Designing an antibody Fv against archaeal thioredoxin

Target, thioredoxin from Archaea: MAENVIVIEPGALNSVKDQNPNLVVDCWAAWCGPCRMLSPTIERLADDYVGKVAVAKMNVDENQAEVQRFKIMAIPTILFFKDGQLVDQMVGVAPKEEIEERMRKHY

Starting VH and VL, each numbered sequentially: VH: EVQLLESGGGLVQPGGSLRLSCAASGFTFSSHGMSWVRQAPGKGLEWVSAIRGSDGITYYADSVKGRFTISRDNSKNTLYLQMNSLRAEDTAVYYCVKFSGSGGYVIEFVMDSWGRGTTVTVSS VL: QSVLTQPPSVSEAPGQRVTIACSGSSSNSGIAGISWYQQLPGKAPTLLIYYDFFRASGVSDRFSGSKSGTSASLAISGLQSEDEADYYCAALDVSRQSFVFGGGTKVTVL

A model of the two together, with the target as the first chain:
């Protein structure tokens, strides 16, 4: 069990992003094979950055309004929020080091 | 056993119109984004247009905006491309393409199945 | 202009390894998820590699993909005559809400 990964319940993205000054969100779906490959990396990031960067997962099938709001065209997509504002995104599977470089850029 | 069968190609004069169809089977059509990709004779692949699953949001390459319209009929498992104001540079084989994702509102950007294509020739 | 650049052709002897570069201006945050397509002469394209390095079902492990920064590569090891084809990279451009193909690379087996 990934204890440090926030599971975003339907409709909860706004409260999560507003409560966490540095937030990384993994946008996924059950039918998405590459999303499964990214999941262990997301879990390691959550563990490594506990207390510094909140790491969350958001199921796109359960959060369709947010998919349209943030114009998510493809998954996996990693959204980077700073102080409640979207500041960056990455589309596709990426190695942990590449995600960390983006985190250093904004956090 | 995904099958994508294009039709409606042919010879047309510049300024004319043509409607392409793509009959789809072997997957839940309404759950997948679809696309048209074309290839001019002796040239590479050029993305033309895409349409999302059940919400039907559309995307177009700059070269065809305002002239081409992608649409789908989920009750008939059919993808369409209405091509108006055709130009010589629209001459190509047009491929029907399926995206791999099944989310309806999200397109996994992997084009995992391609039809055989239908040929459009725009010539005087 | 074109986001993805490929060499127009590469050649190598049977049994050897060939690599095909796909160079992009992916400094934009929206260019990601390189896929590779094989087009045999007279045929429709078929998916080979997706999300930079995952092989599509049924694709030989002689084909591999990699990515470094703004560049991706397709490698074909143990080159065979049936590998003579055109190869295209493709990516999603999220900022322009579009899909882009590279110009294509013709592989010739000497």

All structures and changes in binding described here are computed predictions, not laboratory measurements.

1. What happens with Y to L at VL position 51 and L to Y at VL position 92? Prediction: The variant scores below the starting design and cannot be placed reliably on the target. VL Y51 lies against target P34 and P76 and hydrogen-bonds to the I75 backbone, a bond leucine's side chain cannot make. The new tyrosine may also crowd target M73.

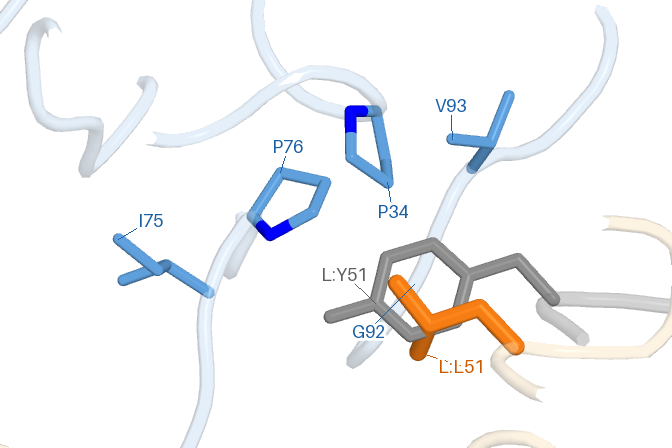
Y to L at VL position 51, with the old side chain gray, the new one orange, and target P34, I75 and P76 blue. Only one of the repeated predictions is pictured each time, with dashes for its possible hydrogen bonds; the text counts only contacts that most of the models share.

2. How do S to V at VH position 102 and L to M at VL position 92 fare? Prediction: They underperform the start in silico. Originally, VH S102 grazes target W31 and VL L92 rests on target M73. The new arrangement is too uncertain to reveal a cause.

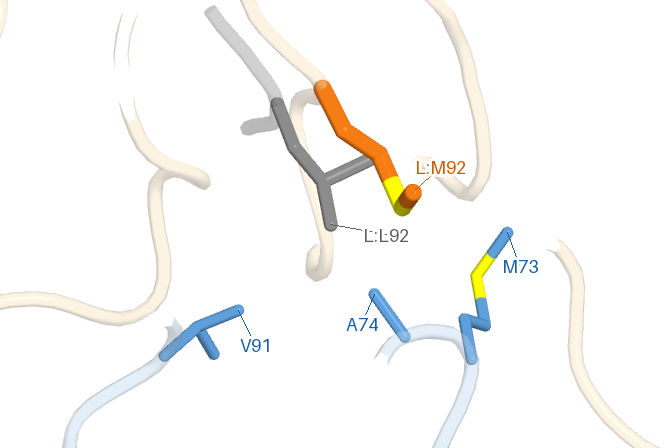
L to M at VL position 92, near target M73, A74 and V91.

3. What about Y to T at VH position 59 and G to R at VH position 103? Prediction: Predicted affinity falls, and the binding geometry is unresolved. Threonine may be too short to replace the ring against target M73, while arginine adds bulk where glycine skims target W31 and D61.

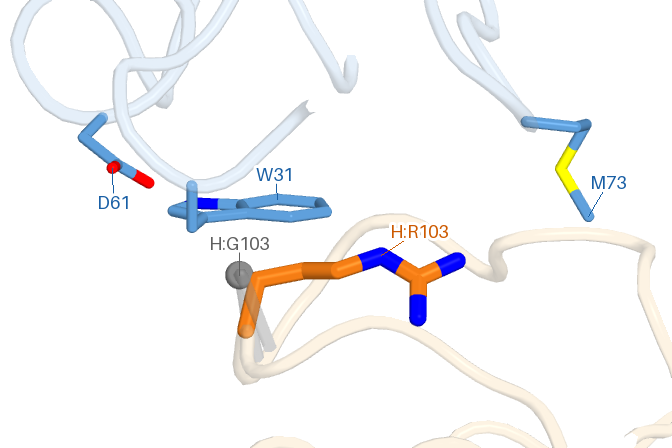
G to R at VH position 103, near target W31, D61 and M73.

4. What follows from F to Y at VH position 109 and G to R at VL position 33? Prediction: The pair is predicted to be harmful. VH F109 contacts target A74 and V91, and VL G33 sits beside that same valine. Polar additions may suit this nonpolar patch poorly, though no dependable structure emerges.

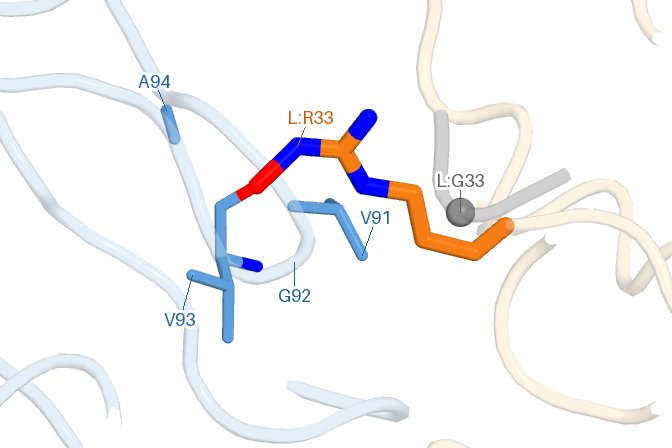
G to R at VL position 33, near target V91, G92 and V93.

5. Do S to D at VH position 102 and S to L at VL position 29 help? Prediction: The variant scores below the start. The serines only brush target W31 and R102, respectively, and their replacements cannot be located reliably, so contacts leave this unexplained.

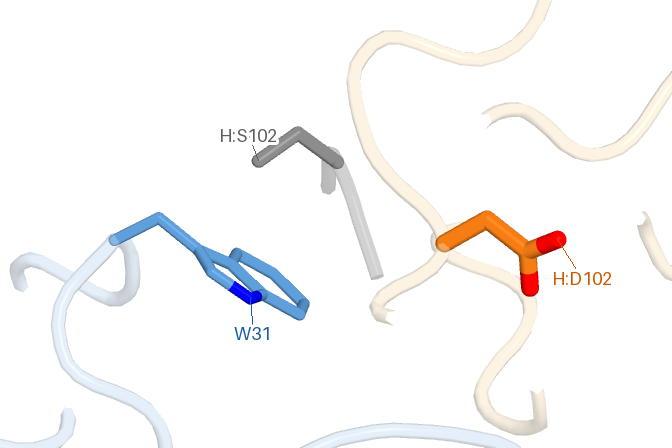
S to D at VH position 102, near target W31.

6. What comes of S to N at VL position 29 and Q to W at VL position 97? Prediction: Computed affinity falls. VL S29 is peripheral, but VL Q97 leans on target M73, where tryptophan may be too large. The modelled complex is too uncertain to confirm this.

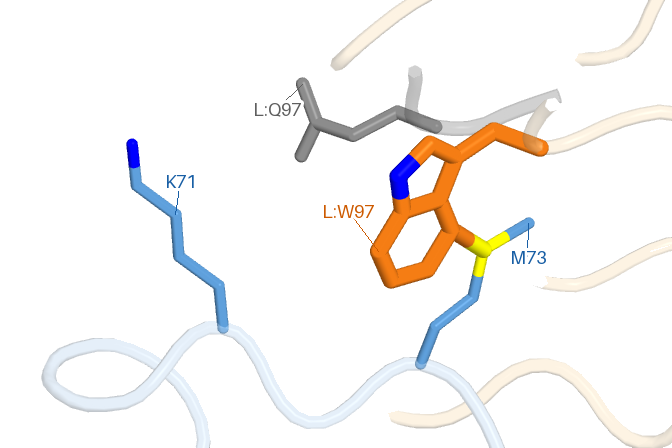
Q to W at VL position 97, near target K71 and M73.

7. How about G to F at VH position 101 and S to V at VH position 102? Prediction: The variant underperforms in silico, leaving the start as the best design so far. Both small residues lightly touch target W31. Bulkier ones might distort CDR-H3, although their placement is unresolved.

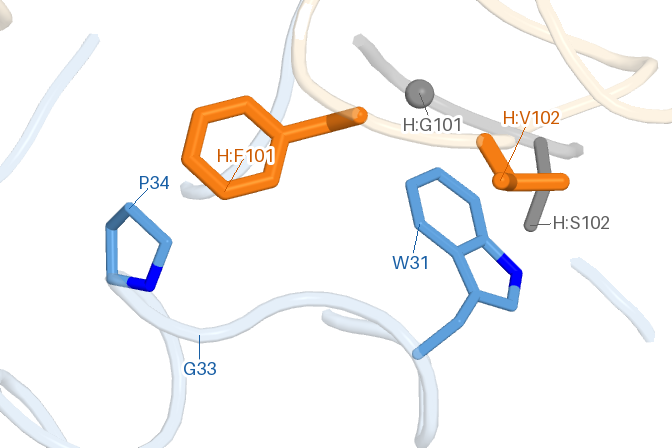
G to F at VH position 101 and S to V at VH position 102, near target W31, G33 and P34.

8. What happens with S to E at VH position 102 and E to Q at VH position 108? Prediction: Predicted affinity rises, and both substitutions are kept. The longer VH E102 settles against target W31. VH Q108 turns glancing contacts into packing with target W31 and I75 and hydrogen-bonds to the I75 backbone. A neutral amide plausibly tolerates burial better than a carboxylate, though neither substitution is tested alone.

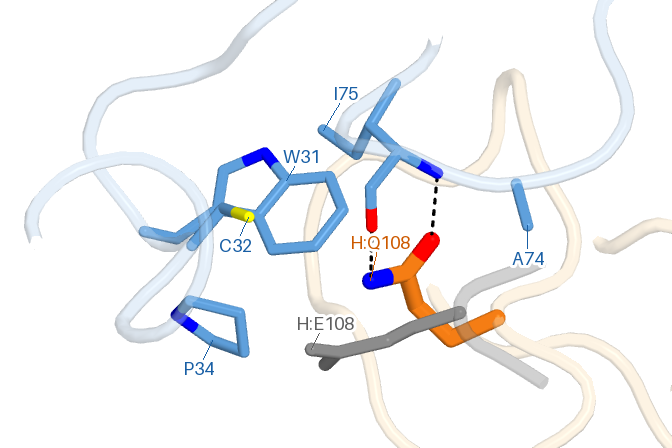
E to Q at VH position 108, near target W31, A74 and I75.

9. How do D to G at VH position 55 and G to V at VL position 33 fare? Prediction: The variant outperforms the best design so far in silico and replaces it. VL V33 adds nonpolar contact with target V91, where glycine has no steady hold. VH position 55 has no lasting target contact either way, but could contribute indirectly.

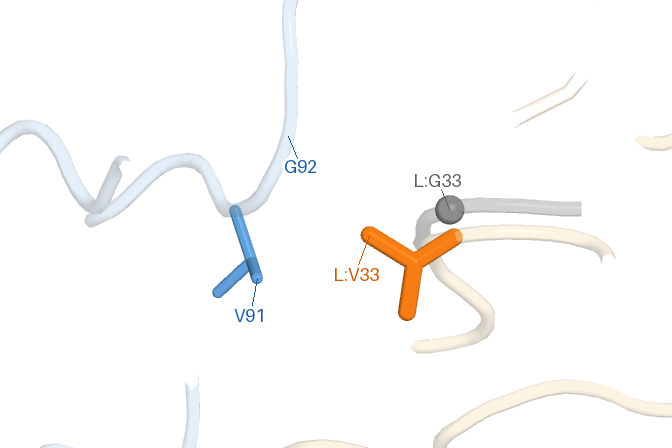
G to V at VL position 33, near target V91 and G92.

10. What about G to L at VH position 101 and Y to L at VL position 51? Prediction: The variant scores far below variant 9. VL L51 keeps target P34 but loses I75, P76, G92 and the hydrogen bond, suggesting leucine cannot cover the ring's footprint. VH L101 reaches target W31, while VH E102 loses its packing there.

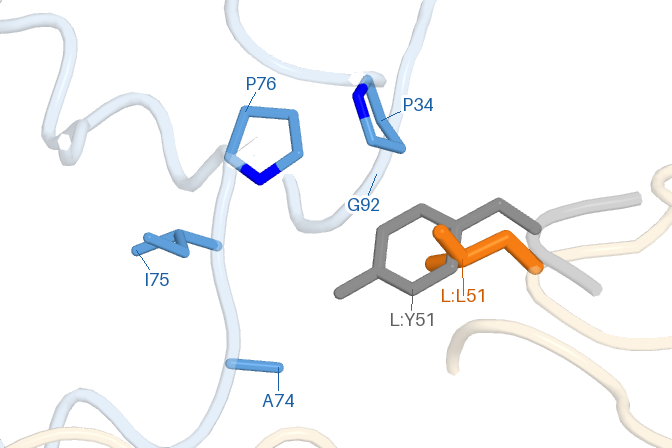
Y to L at VL position 51, near target P34, I75, P76 and G92.

11. What follows from Y to E at VH position 105 and Y to F at VL position 51? Prediction: The pair is predicted to be helpful and is carried forward. VL F51 gives up the hydrogen bond to target I75 but retains the ring's packing, so the hydroxyl appears dispensable. VH E105 still meets target Q64, without tyrosine's hydrogen bond to it or contact with D61. Elsewhere, VH R52 bonds to the target I72 backbone, VH V106 gains target V67 and A74, and VH I107 loses its backbone bond with target M73.

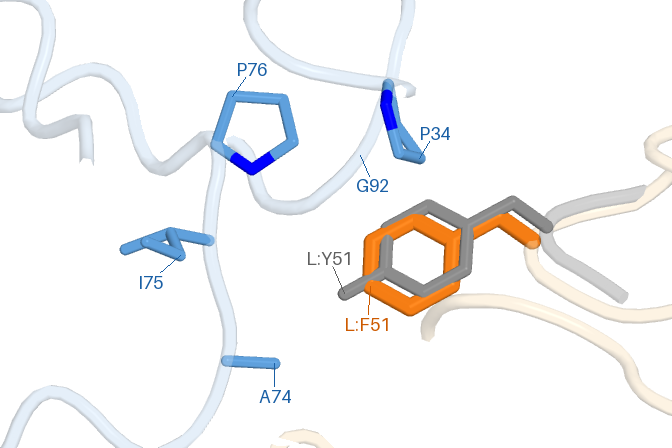
Y to F at VL position 51, near target P34, I75, P76 and G92.

12. Do E to W at VH position 102 and V to L at VH position 106 help? Prediction: Predicted affinity falls sharply relative to variant 11. VH W102 contacts target W31, as glutamate does. VH L106 trades target V60 for I72 and M73, while VL A32 loses target V91. The larger side chains may shift the overall fit.

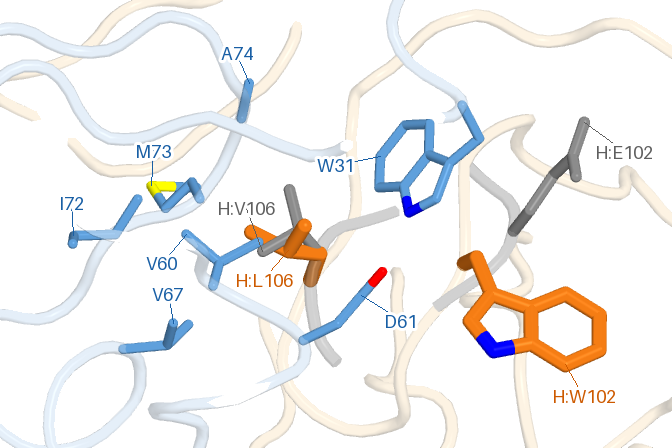
V to L at VH position 106 and E to W at VH position 102, near target W31, V60, V67 and M73.

13. What comes of I to K at VH position 107 and V to S at VL position 94? Prediction: They are predicted to be very harmful, with no reliable binding arrangement. Both original residues only graze target M73, with VL V94 also near target Q89 and V91. Added polarity may be costly here, but such light contacts do not explain so large a drop.

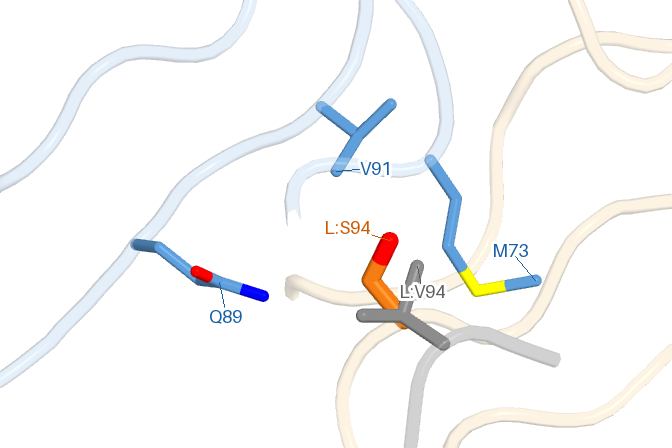
V to S at VL position 94, near target M73, Q89 and V91.

14. How about G to N at VH position 101 and V to L at VH position 106? Prediction: The variant scores below the best design so far. VH N101 presses closer to target W31 than glycine does, but VH L106 exchanges target V60, V67 and A74 for I72 and M73. Compact valine may fit this nonpolar surface better.

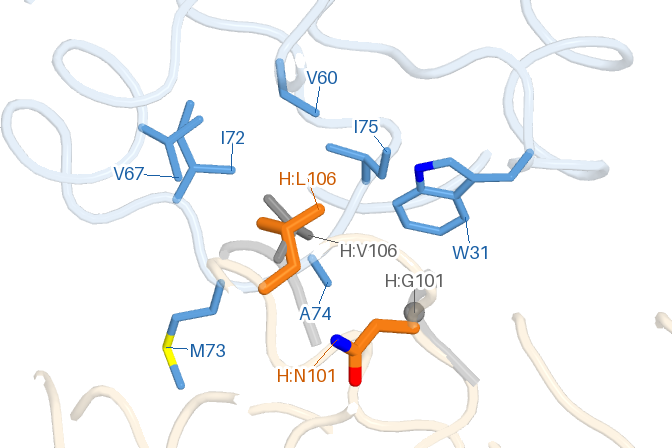
V to L at VH position 106 and G to N at VH position 101, near target W31, V60, I72 and I75.

15. What happens with Y to H at VH position 59 and F to I at VH position 109? Prediction: The variant underperforms by a wide margin in silico. Both original rings lie against target M73. VH H59 keeps that contact, whereas VH I109 meets target A74 instead. Smaller side chains probably enclose the methionine less well.

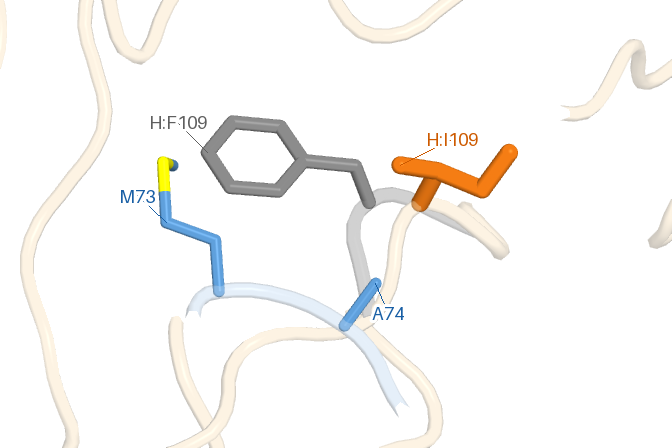
F to I at VH position 109, near target M73 and A74.

16. How do G to I at VH position 101 and F to M at VL position 51 fare? Prediction: Computed affinity falls steeply. VL M51 holds target P34 but loses I75, P76 and G92, while VH I101 gains target W31 and VH E102 loses it. This echoes variant 10, so the missing ring, the missing glycine or both may be responsible.

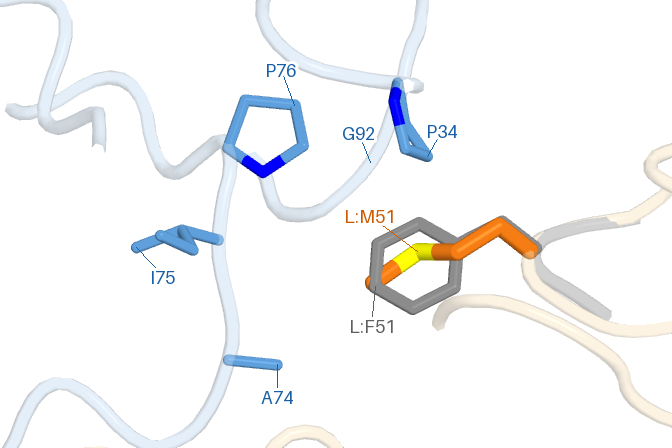
F to M at VL position 51, near target P34, I75, P76 and G92.

17. What about G to S at VH position 103 and F to Y at VL position 51? Prediction: The variant scores below the best design so far and is set aside. VH S103 gains packing with target W31 and a hydrogen bond to D61, and VL Y51 restores the bond to target I75. However, VH V106 loses target V67 and I75, and VL F54 loses target V93. The lost packing seems to outweigh the added bonds.

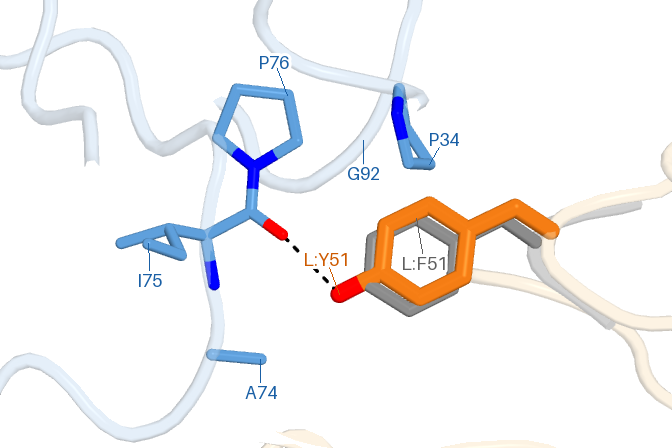
F to Y at VL position 51, near target P34, I75, P76 and G92.

The overall best is variant 11, which combines the substitutions of variants 8, 9 and 11 and far outperforms the start in silico.

Its sequences are: VH: EVQLLESGGGLVQPGGSLRLSCAASGFTFSSHGMSWVRQAPGKGLEWVSAIRGSGGITYYADSVKGRFTISRDNSKNTLYLQMNSLRAEDTAVYYCVKFSGEGGEVIQFVMDSWGRGTTVTVSS VL: QSVLTQPPSVSEAPGQRVTIACSGSSSNSGIAVISWYQQLPGKAPTLLIYFDFFRASGVSDRFSGSKSGTSASLAISGLQSEDEADYYCAALDVSRQSFVFGGGTKVTVL

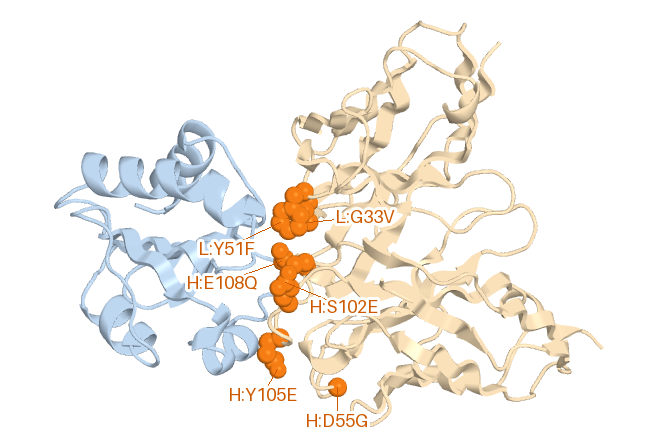
The final complex, with the target pale blue, the binder pale orange and side chains that differ from the start as orange spheres.

Against this thioredoxin, the predictions favor close nonpolar packing, although paired substitutions make each preference an inference. They favor an aromatic ring at VL position 51, best as phenylalanine, spanning target P34, I75, P76 and G92, with VL F53 and F54 covering target M37 and V93. Small nonpolar VL A32 and V33 suit target V91, and the rings of VH Y59 and F109 join VL L92 and Q97 around target M73.

In CDR-H3, they favor compact VH V106 among target W31, V60, V67, A74 and I75, and neutral VH Q108 bonding to the target backbone at M73 and I75. Glutamate fits at VH positions 102 and 105, against target W31 and Q64. They disfavor variants that replace the glycines at VH positions 101 and 103, enlarge VH V106, put lysine at VH position 107, remove the ring at VL position 51, or gain hydrogen bonds at the expense of packing.